# Fitting a nanobody to a recombinase helix

The surface covered by this nanobody was mostly one helix, with acidic residues toward both ends and a hydrophobic middle where a phenylalanine stood among alanines. A short loop and the edge of a strand completed the site. The target was a resolvase/invertase-type recombinase catalytic domain-containing protein from Bradyrhizobium sp. CCBAU 53338.

Target sequence: MTLSYDPQNSCAIYARVAHESTEEIDRQVAACAFRASELDREVHHLFVDNGASGMEIGPSLQRLLEMARFGSFGHLIVQDQVRLAKSVGLRIFVLTDLATAGVKVEMLSERTWPYEPNVFTPGLR

Starting nanobody: EVQLVESGGGLVQPGGSLRLSCAASDYPVSSYTNGWYRQAPGKGREFVAAITRFGTTLYADSVKGRFTISRDNSKNTVYLQMNSLRAEDTAVYYCAANKPSRRIKFYWGQGTQVTVSS

Structure prediction before any mutation:
């Protein structure tokens, strides 16, 4: 039991770039953090894979999935689906694993892509 | 203790300009992501603009091309230059700061009123 937060209201952020760029990581984290604040959610977990291709599960994404399975947070914010994984098959695996763990995924790009279908996470809100 | 103090709000005619300031104490603005939110009566809080530690800027679509966020490290102050103001820009504007870490804590100013009216 964690005394510092309620996991159902707790939020995680995931940021990833294929080639190391602290500047781009900061940009993704800032965008996600401001969105979390708009939703009145506390960010208790920050996961970063700075230099991971997205064609395999990076080390921070692996830790994120493990913590999700333990119920450590109820929300995840990412810039878009590609940040979770570039590979379609891997992306489906990751999103299914998060959904099974009860984690709601918020994608910033869906605020700007109303016409683009979300083939990998149907019904994700 | 991190403290943020906004100033520069006021009444302005449509098409006019205002410059908001956010003076920070107890931390260098260059070490944090700094930003602005606004809230109009009866509406939810809306992101306006942010500037990262690296100087990368982020803007809401509704203000792109009209608002410019900047900072002056020597004065430890973040600015929001608001040009071509419209009635829908009327709101209380809040300065905000956060730092990337395992936990992201936001620090807020108390807000400054901007009213755009004939």
């Amino acid at each position: 039991m964690t005394l510092s937060y309620d996991p159902q209201n707790s939020c995680a952020i995931y940021a990833r770039v294929a080639h190391e760029s602290t500047e781009e990581i900061d940009r993704q984290v800032a965008a996600c953090a401001f969105r979390a604040s708009e939703l009145d959610r506390e960010v208790h977990h920050l996961f970063v894979d700075n230099g991971a291709s997205g064609m395999e599960i990076g080390p921070s994404l692996q830790r994120l999935l493990e913590m999700a399975r333990f119920g450590s947070f109820g929300h995840l914010i990412v810039q878009d689906q590609v940040r979770l994984a570039k590979s379609v098959g891997l992306r489906i695996f990751v999103l299914t694993d998060l959904a099974t763990a009860g984690v709601k995924v918020e994608m910033l790009s869906e605020r700007t892509w109303p016409y683009e279908p979300n083939v990998f996470t149907p019904g994700l809100r | 203790e991190v403290q943020l103090v906004e100033s520069g709000g006021g009444l302005v005619q449509p098409g006019g300009s205002l410059r908001l300031s956010c003076a920070a104490s107890d931390y260098p603005v260059s070490s944090y992501t700094n930003g602005w939110y606004r809230q109009a009566p009866g509406k939810g809080r809306e992101f306006v603009a942010a500037i990262t530690r690296f100087g990368t800027t982020l803007y809401a679509d509704s203000v792109k091309g009209r608002f410019t966020i900047s900072r002056d490290n020597s004065k430890n102050t973040v600015y929001l230059q608001m040009n071509s103001l419209r009635a829908e820009d009327t709101a209380v504007y809040y300065c905000a700061a956060n730092k990337p870490s395992r936990r992201i804590k936001f620090y807020w100013g108390q807000g400054t009123q901007v009213t755009v009216s004939s």

All structures and changes in binding came from computation, not experiment. Numbering runs sequentially along each chain rather than by an antibody scheme. Every substitution was made in the binder, on the running best.

## Trial 1: A50L/T57L/N98M

In CDR2, A50 rested against target F34 and T57 had no lasting contact. N98 in CDR3 grazed target A33 and F34. The variant was predicted to bind more tightly and became the running best.

L50 reached target A30 and F34, and M98 covered those plus A33. Binder T33 replaced L58 against target A30, while binder R102 lost a backbone hydrogen bond to target H45. Fuller hydrophobic coverage probably helped, though no substitution was tested separately.

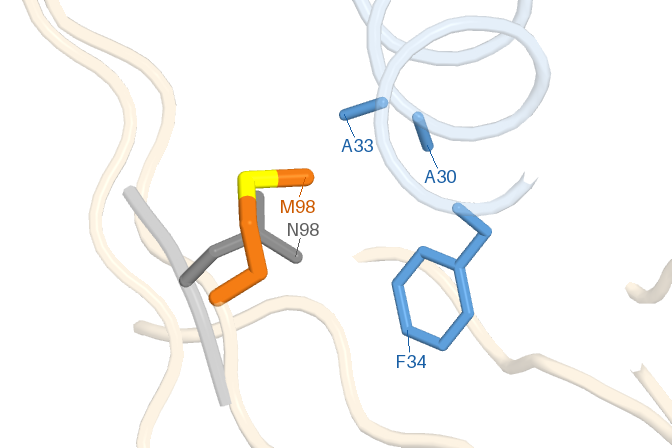
N98M beside target A30, A33 and F34, with the old side chain gray, the new one orange and target residues blue. The close-ups each come from a single predicted structure, whose polar contacts are dashed; some don't hold up in repeat predictions, and the text doesn't count them.

## Trial 2: T33V/R102G/R103K

T33 in CDR1 touched target A30 and F34. In CDR3, R102 skimmed target V43 through L46, and R103 leaned on target H44. This combination ranked far worse.

No reliable binding arrangement emerged. Glycine may have loosened CDR3, but the other substitutions could also have been responsible.

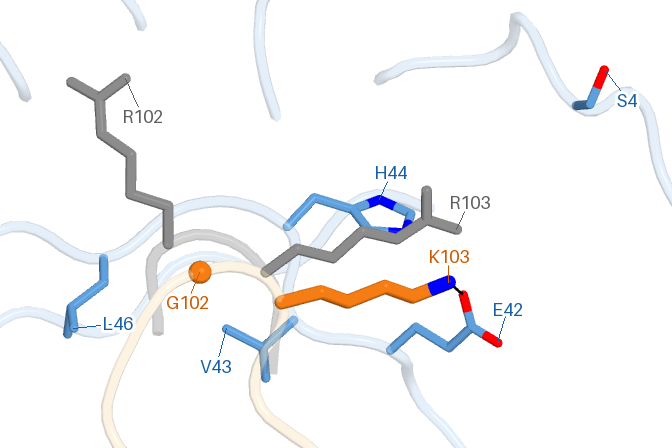
R103K and R102G with target S4, E42, V43, H44 and L46.

## Trial 3: T52S/R53F/I104Y

In CDR2, T52 brushed the helix and R53 formed a salt bridge with target D26. I104 in CDR3 sat against target A33 and V43, pairing backbones with the latter. The predicted effect was strongly negative.

The binder could not be placed with confidence. Phenylalanine cannot make the salt bridge, and tyrosine may have been too large for the isoleucine's niche.

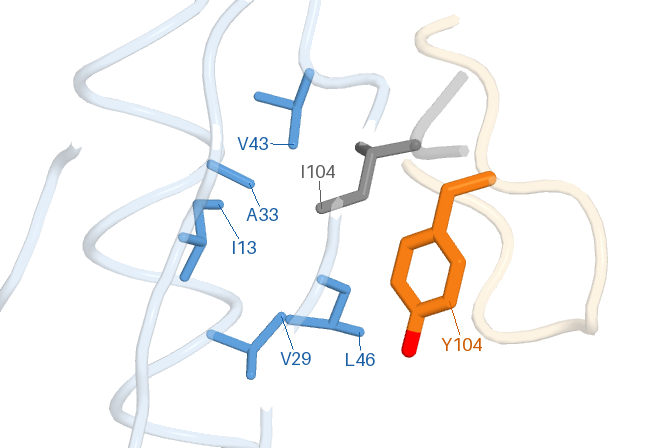
I104Y with target I13, V29, A33, V43 and L46.

## Trial 4: R53N/T56Y

R53 paired with target D26, while its CDR2 neighbor T56 hydrogen-bonded to target E23 and touched target R27. Much weaker binding was predicted.

The complex was left uncertain. Losing the positive charge or replacing a compact hydrogen-bonding residue with a ring could have spoiled the match to this charged end of the helix.

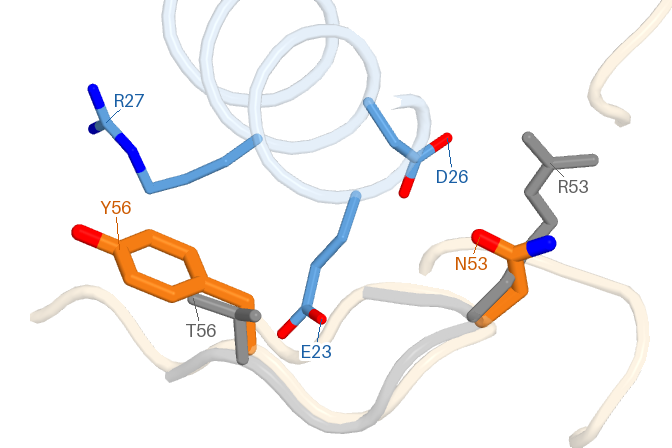
T56Y and R53N near target E23, D26 and R27.

## Trial 5: G35V/F54D/S101A

F54 in CDR2 lay across target T22, E23 and D26. G35 in CDR1 and S101 in CDR3 only grazed target F34 and L46, respectively. The design ranked far worse.

It had no convincing placement. Aspartate beside two target acids was a likely source of repulsion, although valine might also have crowded the center.

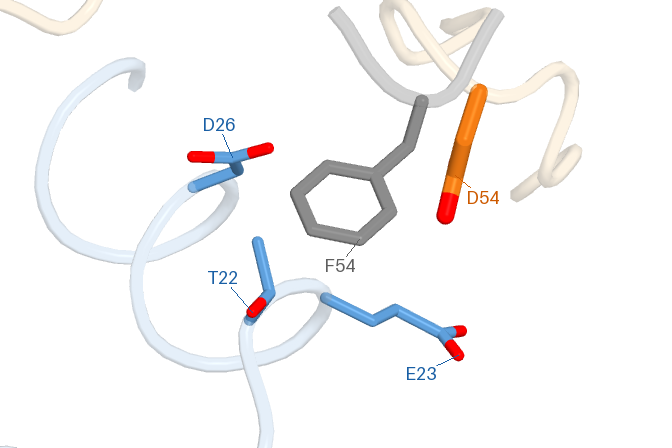
F54D beside target T22, E23 and D26.

## Trial 6: L50N/S101G

L50 covered target A30 and F34, whereas S101 scarcely reached target L46. The pair had a large negative predicted effect.

No dependable interface remained to inspect. Burying a polar amide against a hydrophobic patch is usually costly, and glycine may have added unhelpful flexibility.

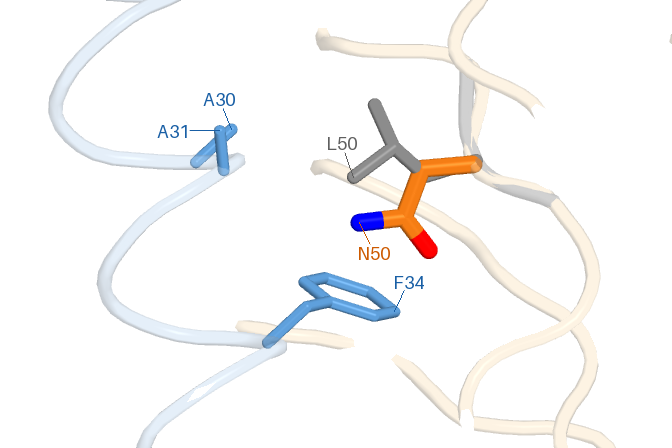
L50N with target A30, A31 and F34.

## Trial 7: F106Q

F106 in CDR3 pressed against target A33, F34 and S37. With glutamine there, the nanobody was predicted to bind much more weakly.

Its position on the target became uncertain. The design as it then stood apparently relied on the ring's packing, which glutamine could not supply.

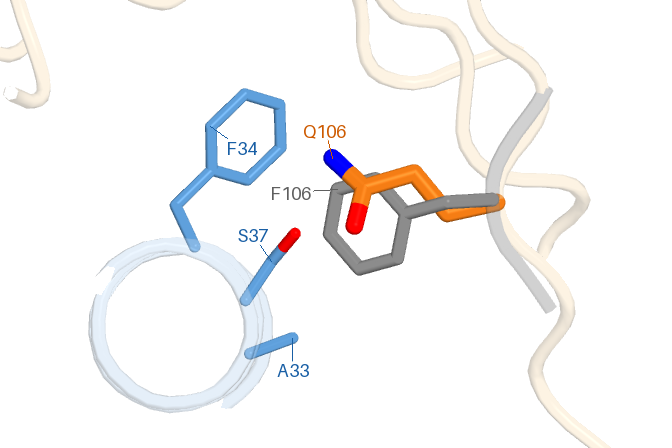
F106Q near target A33, F34 and S37.

## Trial 8: G35L/L50F/R53V

G35 lay just within reach of target F34, L50 contacted target A30 and F34, and R53 bridged to target D26. The result ranked far below the running best.

New contacts could not be assigned reliably. Two enlarged side chains may have competed for room around target F34, and valine offered no charge for the salt bridge.

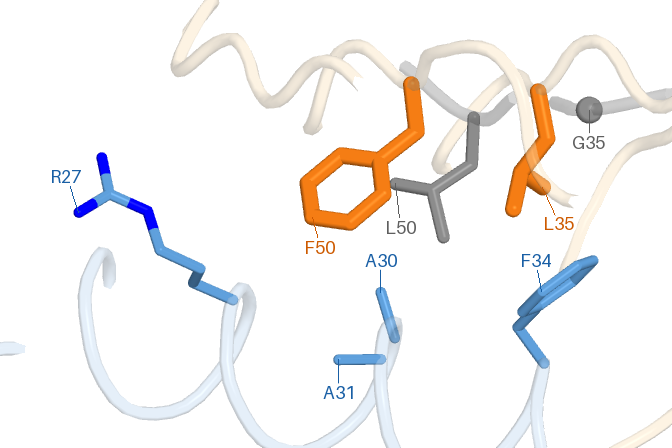
L50F and G35L with target R27, A30, A31 and F34.

## Trial 9: N34V

Binder N34 in CDR1 made only glancing contact with target F34. The predicted effect was positive, and the substitution was carried forward.

Valine's contact was just as marginal. Elsewhere, binder P100 met target V29, binder R102 regained its backbone bond to target H45, and binder M98 left target A30. Valine favors strand geometry, so it may have acted indirectly by supporting the fold beside CDR3.

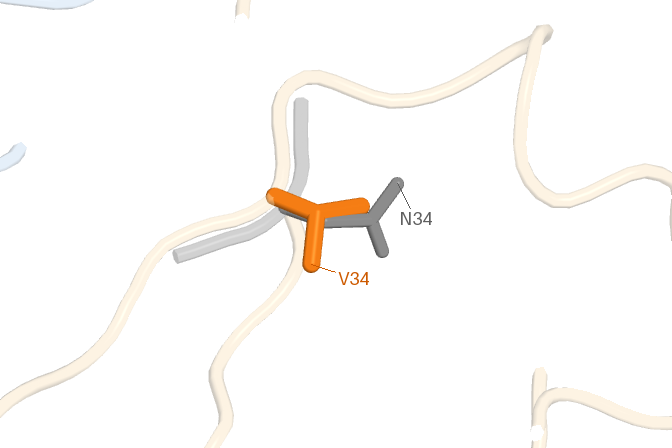
N34V in the binder.

## Trial 10: R103Y

R103 rested on target H44. The tyrosine variant ranked about the same, so the running best kept arginine.

Y103 also lay against that histidine, while binder R102 lost its backbone bond to target H45. A positive charge therefore seemed unnecessary for this contact.

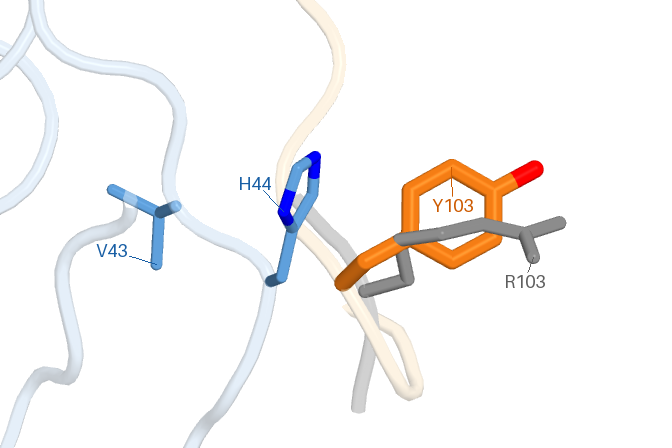
R103Y beside target V43 and H44.

## Trial 11: T33F

T33 sat against target A30 and F34 at the center of the site. This variant was predicted to bind far more weakly.

No trustworthy complex was obtained. The ring suited a hydrophobic patch chemically, but may have lacked room among the binder side chains then surrounding it.

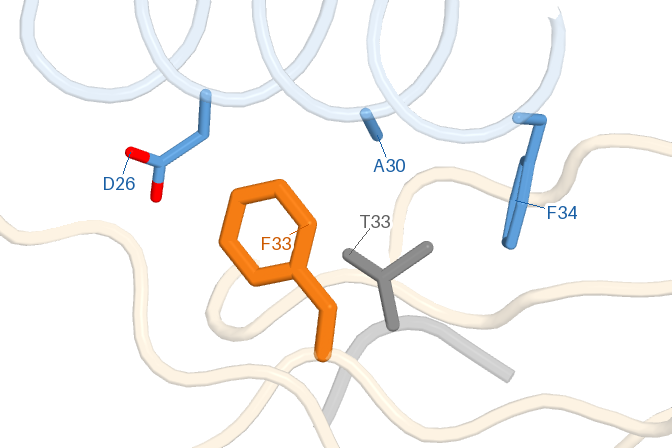
T33F with target D26, A30 and F34.

## Trial 12: L50Q/R102M

L50 touched target A30 and F34, and R102 made backbone hydrogen bonds with target H45 and L46. Predicted binding weakened sharply.

The binding geometry was unresolved. Methionine can make the same backbone bonds, so the polar residue at position 50 was the likelier cause, echoing trial 6, though neither trial isolated it.

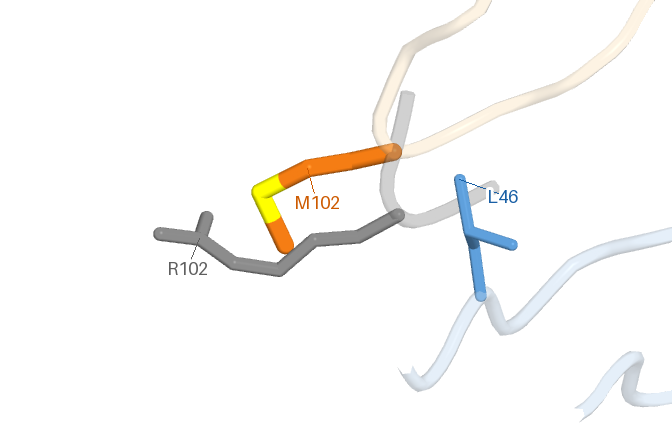
R102M near target L46.

## Trial 13: R53K/R103P

R53 held its salt bridge to target D26, and R103 contacted target H44. The variant ranked worse and was set aside.

K53 hardly reached the aspartate, while P103 still touched the histidine. Binder M98 regained target A30, but the contacts with target V29 and H45 gained in trial 9 disappeared. Lysine's shorter reach or proline's constraint on CDR3 could explain the decline.

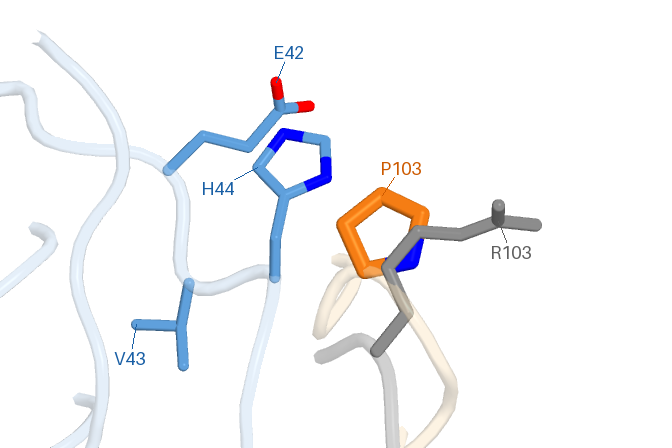
R103P with target E42, V43 and H44.

## Trial 14: T52M

T52 lightly touched target D26, R27 and A30. Methionine had a strongly negative predicted effect.

Without a credible bound structure, contacts could not explain why. Threonine may have occupied a space too shallow for a longer side chain.

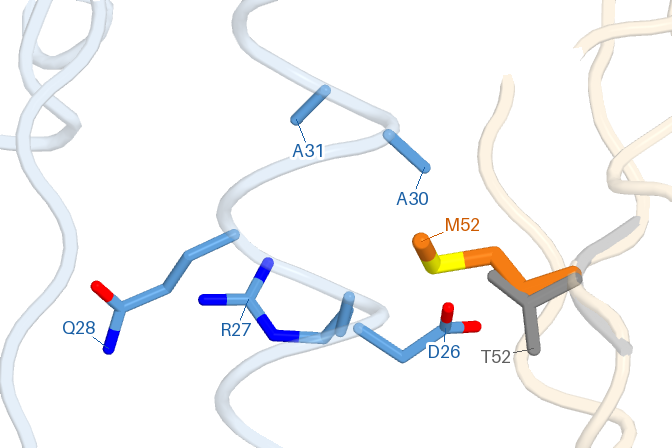
T52M near target D26, R27, Q28, A30 and A31.

## Trial 15: T33F/F106S

T33 contacted target A30 and F34, while F106 covered target A33, F34 and S37. Together, the substitutions were predicted to tighten binding, and both entered the running best.

F33 lay on target D26, V29 and A30, and S106 made no persistent contact. Binder R53 added packing and a backbone hydrogen bond to target D26. Binder P100 left target V29, and binder R102 lost its bond to target H45.

Because T33F alone had ranked far worse on the same design, F106S made the difference. Removing one ring perhaps let CDR3 shift to accommodate the other.

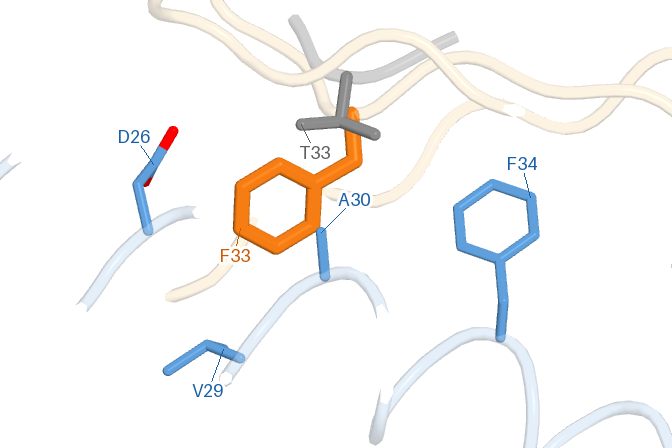
T33F with target D26, V29, A30 and F34.

## Trial 16: R53P/T56V/R102G

R53 gripped target D26, T56 hydrogen-bonded to target E23 and touched target R27, and R102 paired backbones with target L46. The design ranked far worse.

Its placement was unreliable. Proline lacks arginine's charge and backbone NH, and valine lacks threonine's hydroxyl, so lost polar contacts were a plausible cause, possibly alongside a looser CDR3.

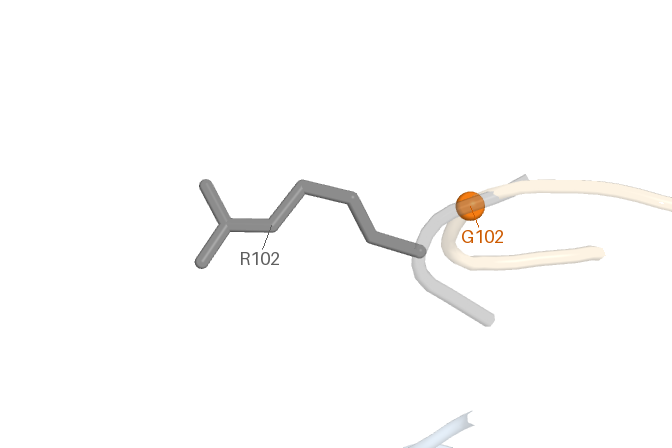
R102G in the binder.

## The resulting design

The overall best came from trial 15 and carried T33F/N34V/A50L/T57L/N98M/F106S. It ranked far better than the start, with a confidently predicted interface.

Final sequence: EVQLVESGGGLVQPGGSLRLSCAASDYPVSSYFVGWYRQAPGKGREFVALITRFGTLLYADSVKGRFTISRDNSKNTVYLQMNSLRAEDTAVYYCAAMKPSRRIKSYWGQGTQVTVSS

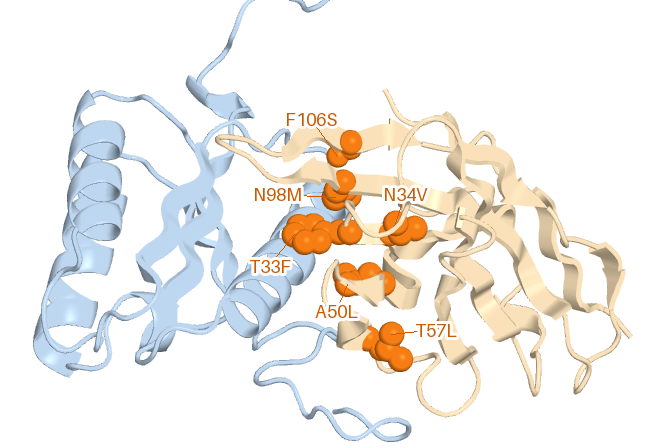
The final complex, with the target pale blue, the binder pale orange and side chains differing from the start as orange spheres.

## What this target wants from a binder

The predictions favored hydrophobic coverage of target V29, A30, A33 and F34, supplied by binder F33, L50, M98 and I104, with V34 apparently helping indirectly. Framework Y37 and F47 also enclosed target F34, and framework R45 formed a salt bridge with target D40, although these three were never varied.

At the helix's acidic start, the favored designs kept binder R53 on target D26, the T56 hydroxyl on target E23, and the F54 ring across both. Along the strand edge, binder R102 and I104 supplied backbone hydrogen bonds, and position 103 accepted arginine or tyrosine.

The predictions argued against methionine at binder position 52. Polar residues at 50, an acid at 54, glycine at 102 and replacements for R53 also fared poorly, though only tested alongside other substitutions. Bulk depended on context: the favored designs had phenylalanine at either 33 or 106, and the variant with both ranked far worse.